# Designing an antibody against a DUF3489 domain-containing protein

This site on a bacterial DUF3489 domain-containing protein poses a mixed chemical problem. Its helices and loops set alanines, leucines and prolines among lysines, an arginine and a few acidic residues, so an antibody Fv must accommodate nonpolar and charged surfaces side by side.

Target sequence: MASEKIEVENVNHPGKTNRVDAAKYRAARAAMLKLLPKKAPGMTQHEMMVAMRDALPESLFPGTTTSWWMKTVQLDLEAKGLVVREATKPLRWRKK

Starting Fv: VH: QVQLQESGPGLVKPSQTLSLTCSFSGFSLNTKRYLVGWIRQPSGKGLEWLAYINKYGDTDYNPSLKSRLTISKDTSKNQVSLKITSVTAADTAVYFCARWDVHYIDYWGQGTLVTVSS VL: DIQMTQSTSSLSASVGDRVTITCRASQRISRFLAWYQQKPGKAVKLLIYYASLLRSGVPSRFSGSGSGTDYTLTISSLQQEDFATYFCQQADEDPVTFGQGTKLEIK

Predicted starting complex, target first:
């Protein structure tokens, strides 16, 4: 049986989608939504990467794969309006 | 070492507000990955998630009950509180405080029974 | 919302038996499923997370398996202290939802 795939968007490329592993996407999405603050200004990419690396199961995200999945989920949720970026230096993200 | 303990009124009259407090030890909500929240279990029925709160004070509520629920925290006292307004007999349940380690509840309190009765 | 169903509400078995408890999701989930043990007068305990990973301190006679919609908890050799109610919980999406529970009674 082939593993399930899910379509994801990218806020930087409107109208285009990619297909990614559904299990990994859902795990990273659930973690990001629990870790991101609702209140401005939110977290930097580095802060989120560290938090998600600590929170995700190593068996599903071995080594450094967490940063790819964090970015993939962040861009998808931002495209869907569930995550917003704040114009800070450095940039920060929060959930809507 | 990690412990959560619920305290509440035991008995509440219909239409009143139910207030619950969770006091915990062995960890702090100021860590980046824990959430503390509430689950209830009516007699002979399943578990129902109510709400949780993170270190930033962000709250999430069960949508079916959101209009009646308020969760809050006092980080310095290691406490999380829940209020349920306008209670009815349907709110009679054992109420559990719980800690999420991101996805899963790794520690539960013992539970406290709240009965809504005239 | 994802509904979790444990079709068996009560199960009787003897000490030493192999026991399997099932949990079905209303839609495919990605193995973010936990099993909890509830005993009267005791705090609920997490046994299994990510469908098959054993929490530290949980006896090795407990195991979990499954994928897609169908998940199981297995006790390979039932002990007297395993008399309890067992719940599954999905962690794939909010709202957090639980199975109805399976009460394991020892003959």
């Amino acid at each position: 049986m082939a593993s399930e795939k899910i379509e994801v968007e990218n806020v930087n490329h409107p109208g285009k989608t990619n297909r990614v592993d559904a299990a990994k996407y859902r795990a990273a999405r659930a973690a990001m939504l629990k870790l991101l603050p609702k209140k401005a200004p939110g977290m930097t990419q580095h802060e989120m990467m560290v938090a998600m690396r600590d929170a995700l199961p190593e068996s599903l995200f071995p080594g450094t794969t967490t940063s790819w999945w964090m970015k993939t989920v962040q861009l998808d949720l931002e495209a869907k309006g569930l995550v917003v970026r704040e114009a800070t230096k450095p940039l920060r993200w929060r959930k809507k | 070492q990690v412990q959560l303990q619920e305290s509440g009124p035991g008995l509440v009259k219909p239409s009143q507000t139910l207030s619950l407090t969770c006091s915990f030890s062995g960890f702090s909500l100021n860590t980046k990955r824990y959430l503390v929240g509430w689950i209830r279990q009516p007699s002979g029925k399943g578990l129902e998630w109510l709400a949780y709160i993170n270190k930033y004070g962000d709250t999430d509520y069960n949508p079916s009950l959101k209009s009646r629920l308020t969760i809050s925290k006092d980080t310095s006292k290691n406490q999380v509180s829940l209020k349920i307004t306008s209670v009815t007999a349907a709110d009679t349940a054992v109420y559990f405080c719980a800690r999420w380690d991101v996805h899963y509840i790794d520690y539960w309190g013992q539970g406290t029974l709240v009965t809504v009765s005239s | 919302d994802i509904q979790m169903t444990q079709s068996t509400s009560s199960l009787s078995a003897s000490v030493g038996d192999r026991v399997t408890i099932t949990c079905r999701a209303s839609q495919r989930i990605s193995r973010f499923l936990a099993w909890y043990q509830q005993k009267p007068g005791k705090a609920v305990k997490l046994l299994i997370y990510y469908a098959s990973l054993l929490r530290s301190g949980v006896p090795s006679r407990f195991s979990g398996s499954g994928s897609g919609t169908d998940y199981t908890l297995t006790i390979s050799s039932l002990q007297q202290e395993d008399f309890a109610t067992y719940f599954c919980q999905q962690a794939d999406e909010d709202p957090v939802t639980f199975g109805q529970g399976t009460k394991l009674e020892i003959k």

Binder residues are labelled VH or VL and numbered sequentially along each chain. Every structure and effect described here comes from computation rather than measurement. Each round modifies the running best, initially the starting Fv.

1. Do VH Y52Q and VL R28H tighten or loosen the modelled complex? They loosen it greatly. VL R28 in CDR-L1 forms a salt bridge with target E4, while VH Y52 in CDR-H2 only grazes target K34. The variant cannot be placed reliably. A mostly neutral histidine could forfeit the bridge, but either substitution may be responsible.

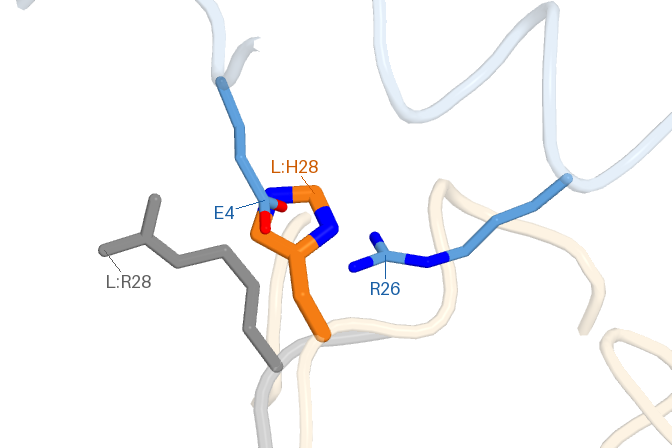
VL R28H overlaid on the earlier pose near target E4 and R26, with the old side chain gray, the new one orange and target residues blue. Here and below, any dashes link polar atoms that lie close in one sampled model; only those that persist from model to model count as bonds in the text.

2. What happens to binding with VH D58L? It is predicted to fall sharply. In CDR-H2, the aspartate rests against target P37 and K38 and hydrogen-bonds to the backbone of target K38 and K39. Leucine's placement is uncertain, but its side chain cannot make those bonds, which probably explains the loss.

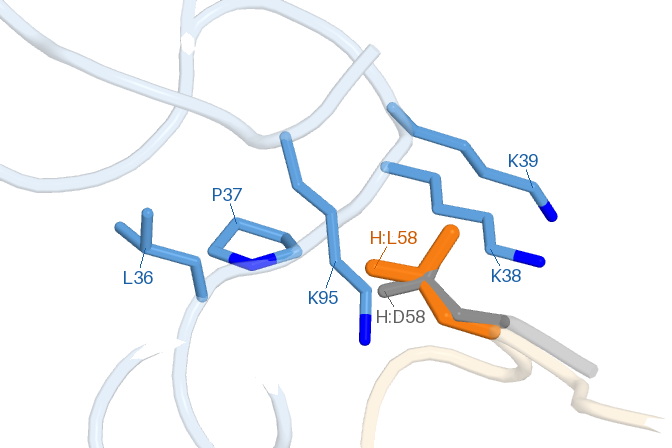
VH D58L overlaid on the earlier pose, with target P37, K38 and K39.

3. Should VL S30D be avoided? Yes, predicted binding drops. This CDR-L1 serine lies against target R26, where an acid might seem welcome, yet no dependable pose emerges. The position may suit a small, uncharged side chain.

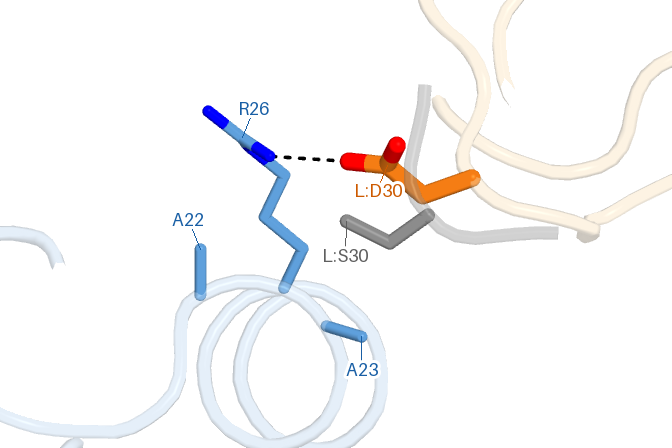
VL S30D with target A22, A23 and R26.

4. Would VH H103L with VL F32Y be preferred over the running best? Yes, it is expected to bind better, and both substitutions carry forward. In CDR-H3, VH H103 touches target A30 and A31, whereas leucine meets target K34. In CDR-L1, VL F32 touches target A27 and P57; tyrosine contacts target A27 and A30 and hydrogen-bonds to the A27 backbone. That bond or leucine's nonpolar packing could help, but their effects cannot be separated.

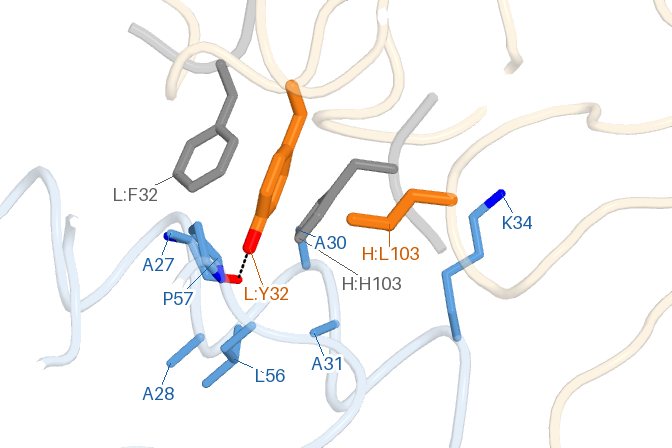
VL F32Y and VH H103L with target A27, A30, A31, K34 and P57.

5. Would VH R33Y with VH V102Q bind better or worse than the running best? Far worse, the prediction says. VH R33 in CDR-H1 touches target L35 and forms a salt bridge with target D54, while VH V102 in CDR-H3 nestles against target L35 and A55. The variant has no trustworthy pose. Losing the charge pair and putting an amide on a nonpolar patch are both plausible causes.

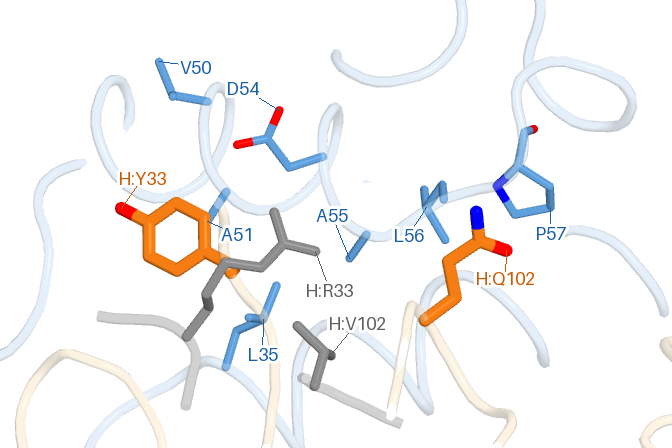
VH R33Y and VH V102Q with target L35, D54 and A55.

6. Gain, loss or no change from VH Y56R with VH T59S? A large predicted loss. In CDR-H2, VH Y56 lies against target P37, and VH T59 hydrogen-bonds through its backbone to target K38. The new contacts are uncertain. Serine could keep a backbone bond, so suspicion falls on removing the ring from the proline, though neither change is tested alone.

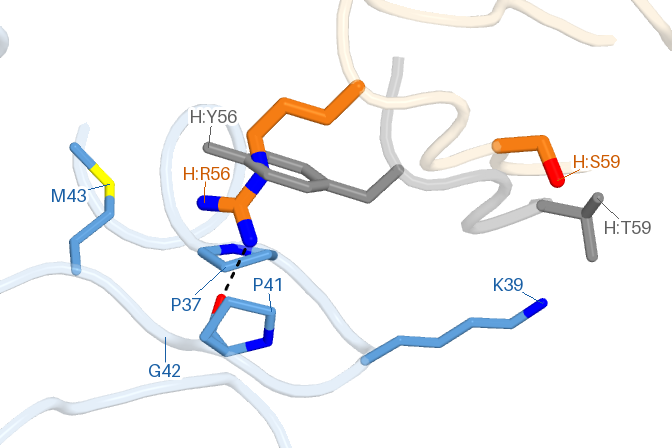
VH Y56R and VH T59S with target P37, K39 and M43.

7. Does VL S30L tighten or loosen the computed complex? It loosens it severely. The serine now touches target A27, and the leucine variant finds no convincing arrangement. Since both an acidic and a nonpolar replacement fare badly, limited room is a reasonable inference.

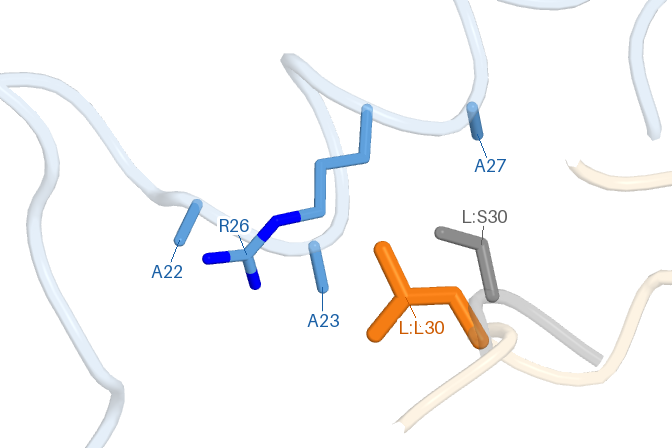
VL S30L overlaid on the earlier pose, with target A23, R26 and A27.

8. What happens to binding with VH D58Y? It is expected to drop steeply. Aspartate's hydrogen bonds to the target K38 and K39 backbone are again at stake, and tyrosine cannot be positioned with confidence. Together with round 2, this suggests that the loop needs a compact hydrogen-bond acceptor.

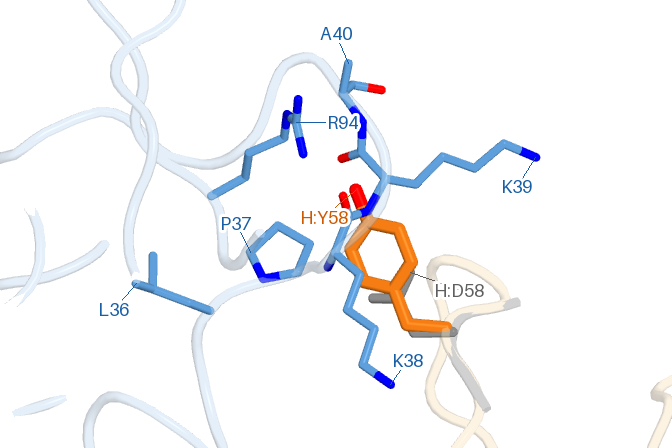
VH D58Y overlaid on the earlier pose, with target P37, K38 and K39.

9. Should VH K32P be avoided? No, it improves predicted binding and joins the running best. The CDR-H1 lysine has no consistent target contact, whereas proline meets target M43, although VL S30 loses its contact with target A27. Proline's nonpolar ring suits methionine and may also stiffen the binder's loop.

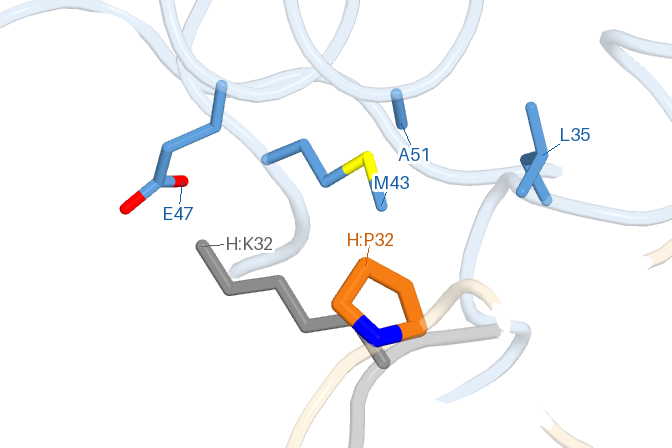
VH K32P with target L35, M43, E47 and A51.

10. Would VH R33V be preferred over the running best? No, the running best is predicted to bind far better. The arginine now only brushes target L35 and D54, and valine's position is unresolved, so the contacts do not explain so large a loss. Longer-range attraction to target D54 may matter, which would also fit round 5.

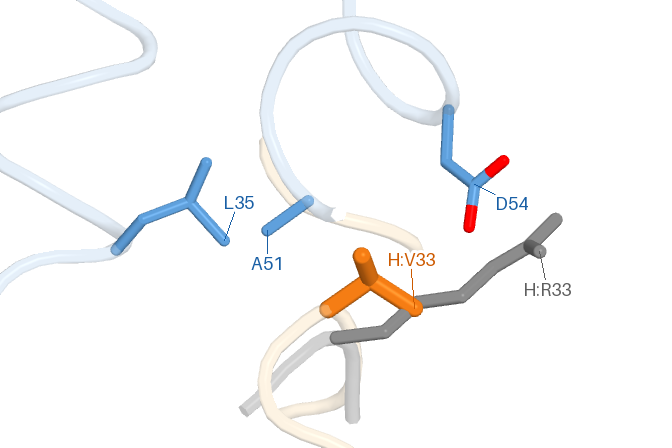
VH R33V with target L35, A51 and D54.

11. Would VL Y32L bind better or worse than the running best? Far better in the model, and it carries forward. Leucine gives up tyrosine's hydrogen bond to target A27 and contact with target A30, settling against target R26 and A27. Elsewhere, VL L53 gains contacts with target P57 and L60, and VL D92 forms a salt bridge with target R26. VL R28 no longer sits near the like charge of target R26, while VH Y52 loses a hydrogen bond to target K34. The smaller side chain plausibly lets VL seat more favorably.

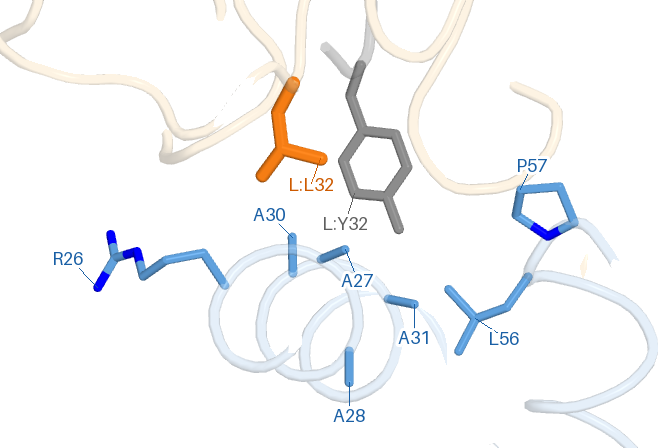
VL Y32L with target R26, A27, A30 and P57.

12. Gain, loss or no change from VH V36L with VL D92L? Essentially no predicted change, so neither is kept. VH position 36 in CDR-H1 has no steady target contact either way. In CDR-L3, leucine replaces the salt bridge to target R26 with packing. VL S30 gains a hydrogen bond to that arginine, and VL L53 loses touch with target L60. These shifts may cancel.

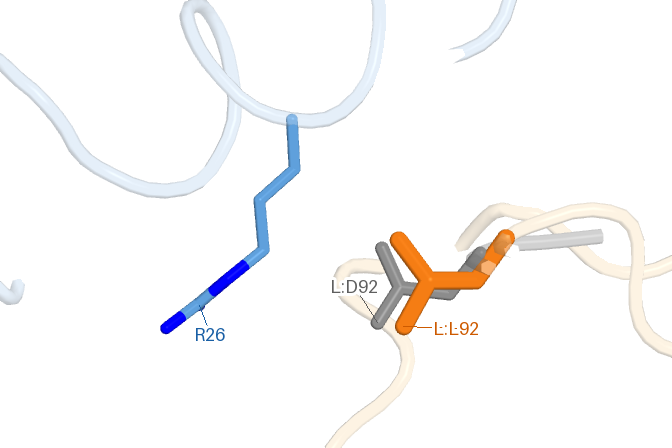
VL D92L with target R26.

13. Does VH V102I tighten or loosen the modelled complex? Neither appreciably, so valine stays. Both residues contact target K34, L35 and A55 and make a backbone hydrogen bond to K34. Isoleucine loses target A31, while VH P32 picks up target L35 and VH L103 picks up target K34. The patch apparently accepts either branched nonpolar residue.

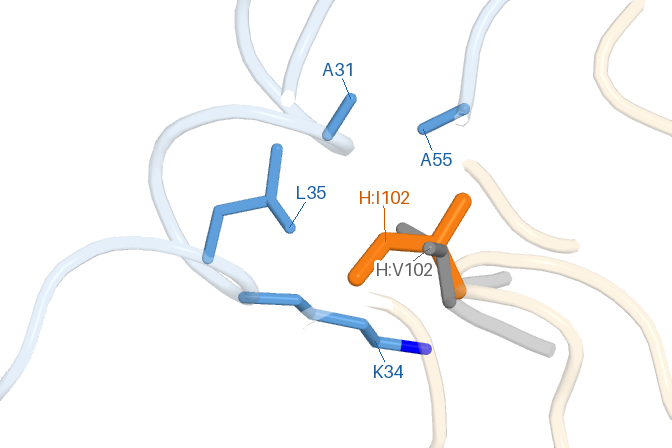
VH V102I with target A31, K34, L35 and A55.

14. What happens to binding with VH L35R? It is predicted to stay about level, and leucine remains. At this CDR-H1 position, arginine preserves the packing against target K34 and bonds to its backbone, but approaches the like charge of target K95. VH Y52 trades packing for a hydrogen bond with target K34, which VH L103 now touches, and the VH Y56 backbone bonds to target K39. VH V102 loses its bond to target K34 and its contact with target L35. Gains and costs seem to balance.

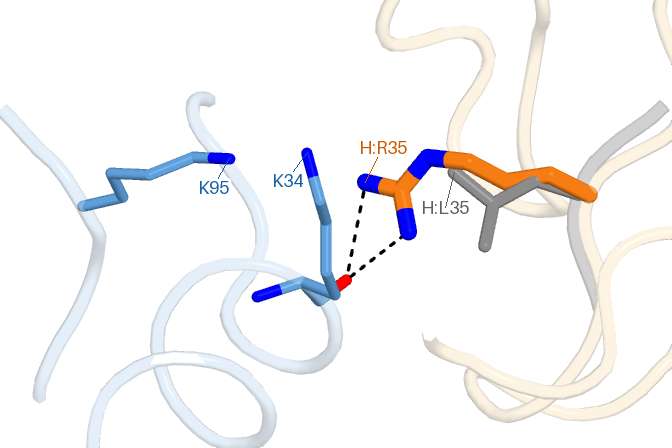
VH L35R with target K34 and K95.

15. Should VL R28I be avoided? Not necessarily; it is computed to be roughly neutral, though it is not kept. Arginine's packing and salt bridge with target E4 dwindle to a glancing contact. The bridge thus looks dispensable here, hinting that VH Y52Q caused the loss in round 1, although the background and replacement differ.

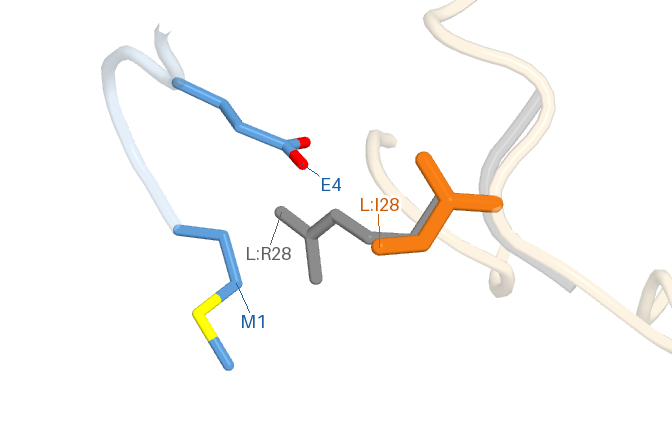
VL R28I with target M1 and E4.

16. Would VH L103N be preferred over the running best? No, predicted binding is about equal, so leucine stays. Both side chains touch target A30. VH P32 gains contact with target L35 and VL Y50 with target A27, while VH V102 loses its backbone bond to target K34. A nonpolar side chain appears optional here.

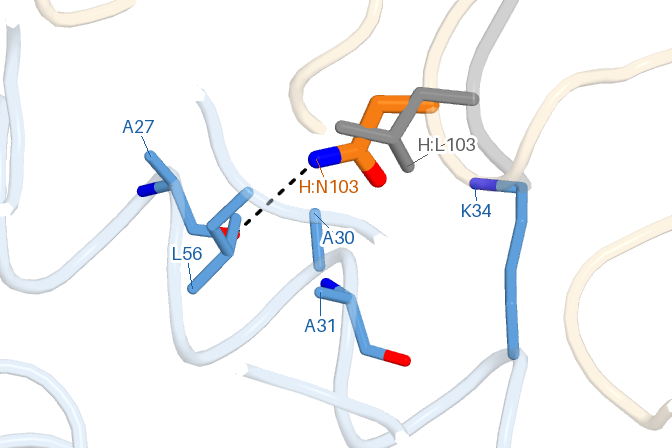
VH L103N with target A27, A30, A31 and K34.

The best design overall comes from round 11. It differs from the start by VH K32P, VH H103L and VL F32L, and is predicted to bind far better, with a confidently modelled interface.

Final Fv: VH: QVQLQESGPGLVKPSQTLSLTCSFSGFSLNTPRYLVGWIRQPSGKGLEWLAYINKYGDTDYNPSLKSRLTISKDTSKNQVSLKITSVTAADTAVYFCARWDVLYIDYWGQGTLVTVSS VL: DIQMTQSTSSLSASVGDRVTITCRASQRISRLLAWYQQKPGKAVKLLIYYASLLRSGVPSRFSGSGSGTDYTLTISSLQQEDFATYFCQQADEDPVTFGQGTKLEIK

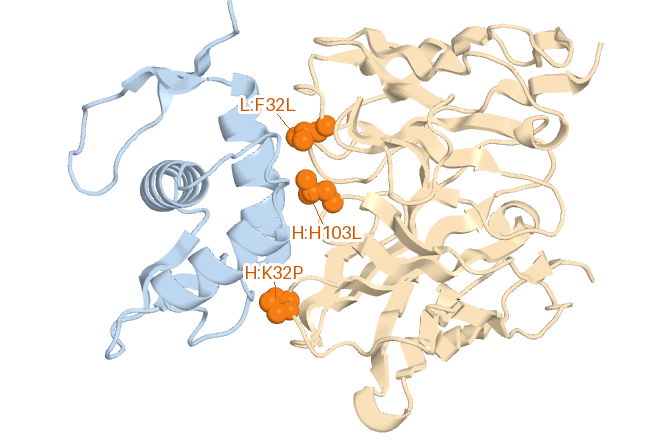
The final complex, with the target pale blue, the binder pale orange and side chains that differ from the start as orange spheres.

Along the target's P37–K39 loop, the predictions favor a short hydrogen-bond acceptor at VH D58, accompanied by the VH Y56 ring on target P37 and acidic VH D60 paired with target K38. They favor modest nonpolar side chains elsewhere: VH P32 on target M43, valine or isoleucine at VH 102 on target L35 and A55, and especially leucine over tyrosine at VL 32 beside target R26 and A27. VL Y50 and L53 cover target P57 and L60.

The predictions leave some freedom at VL 28, VL 92, VH 35 and VH 103. They argue against enlarging VL S30, putting bulky residues at VH 58 or replacing VH R33. On the weaker evidence of paired substitutions, they also discourage removing the rings at VH 52 and 56 or making VH 102 polar.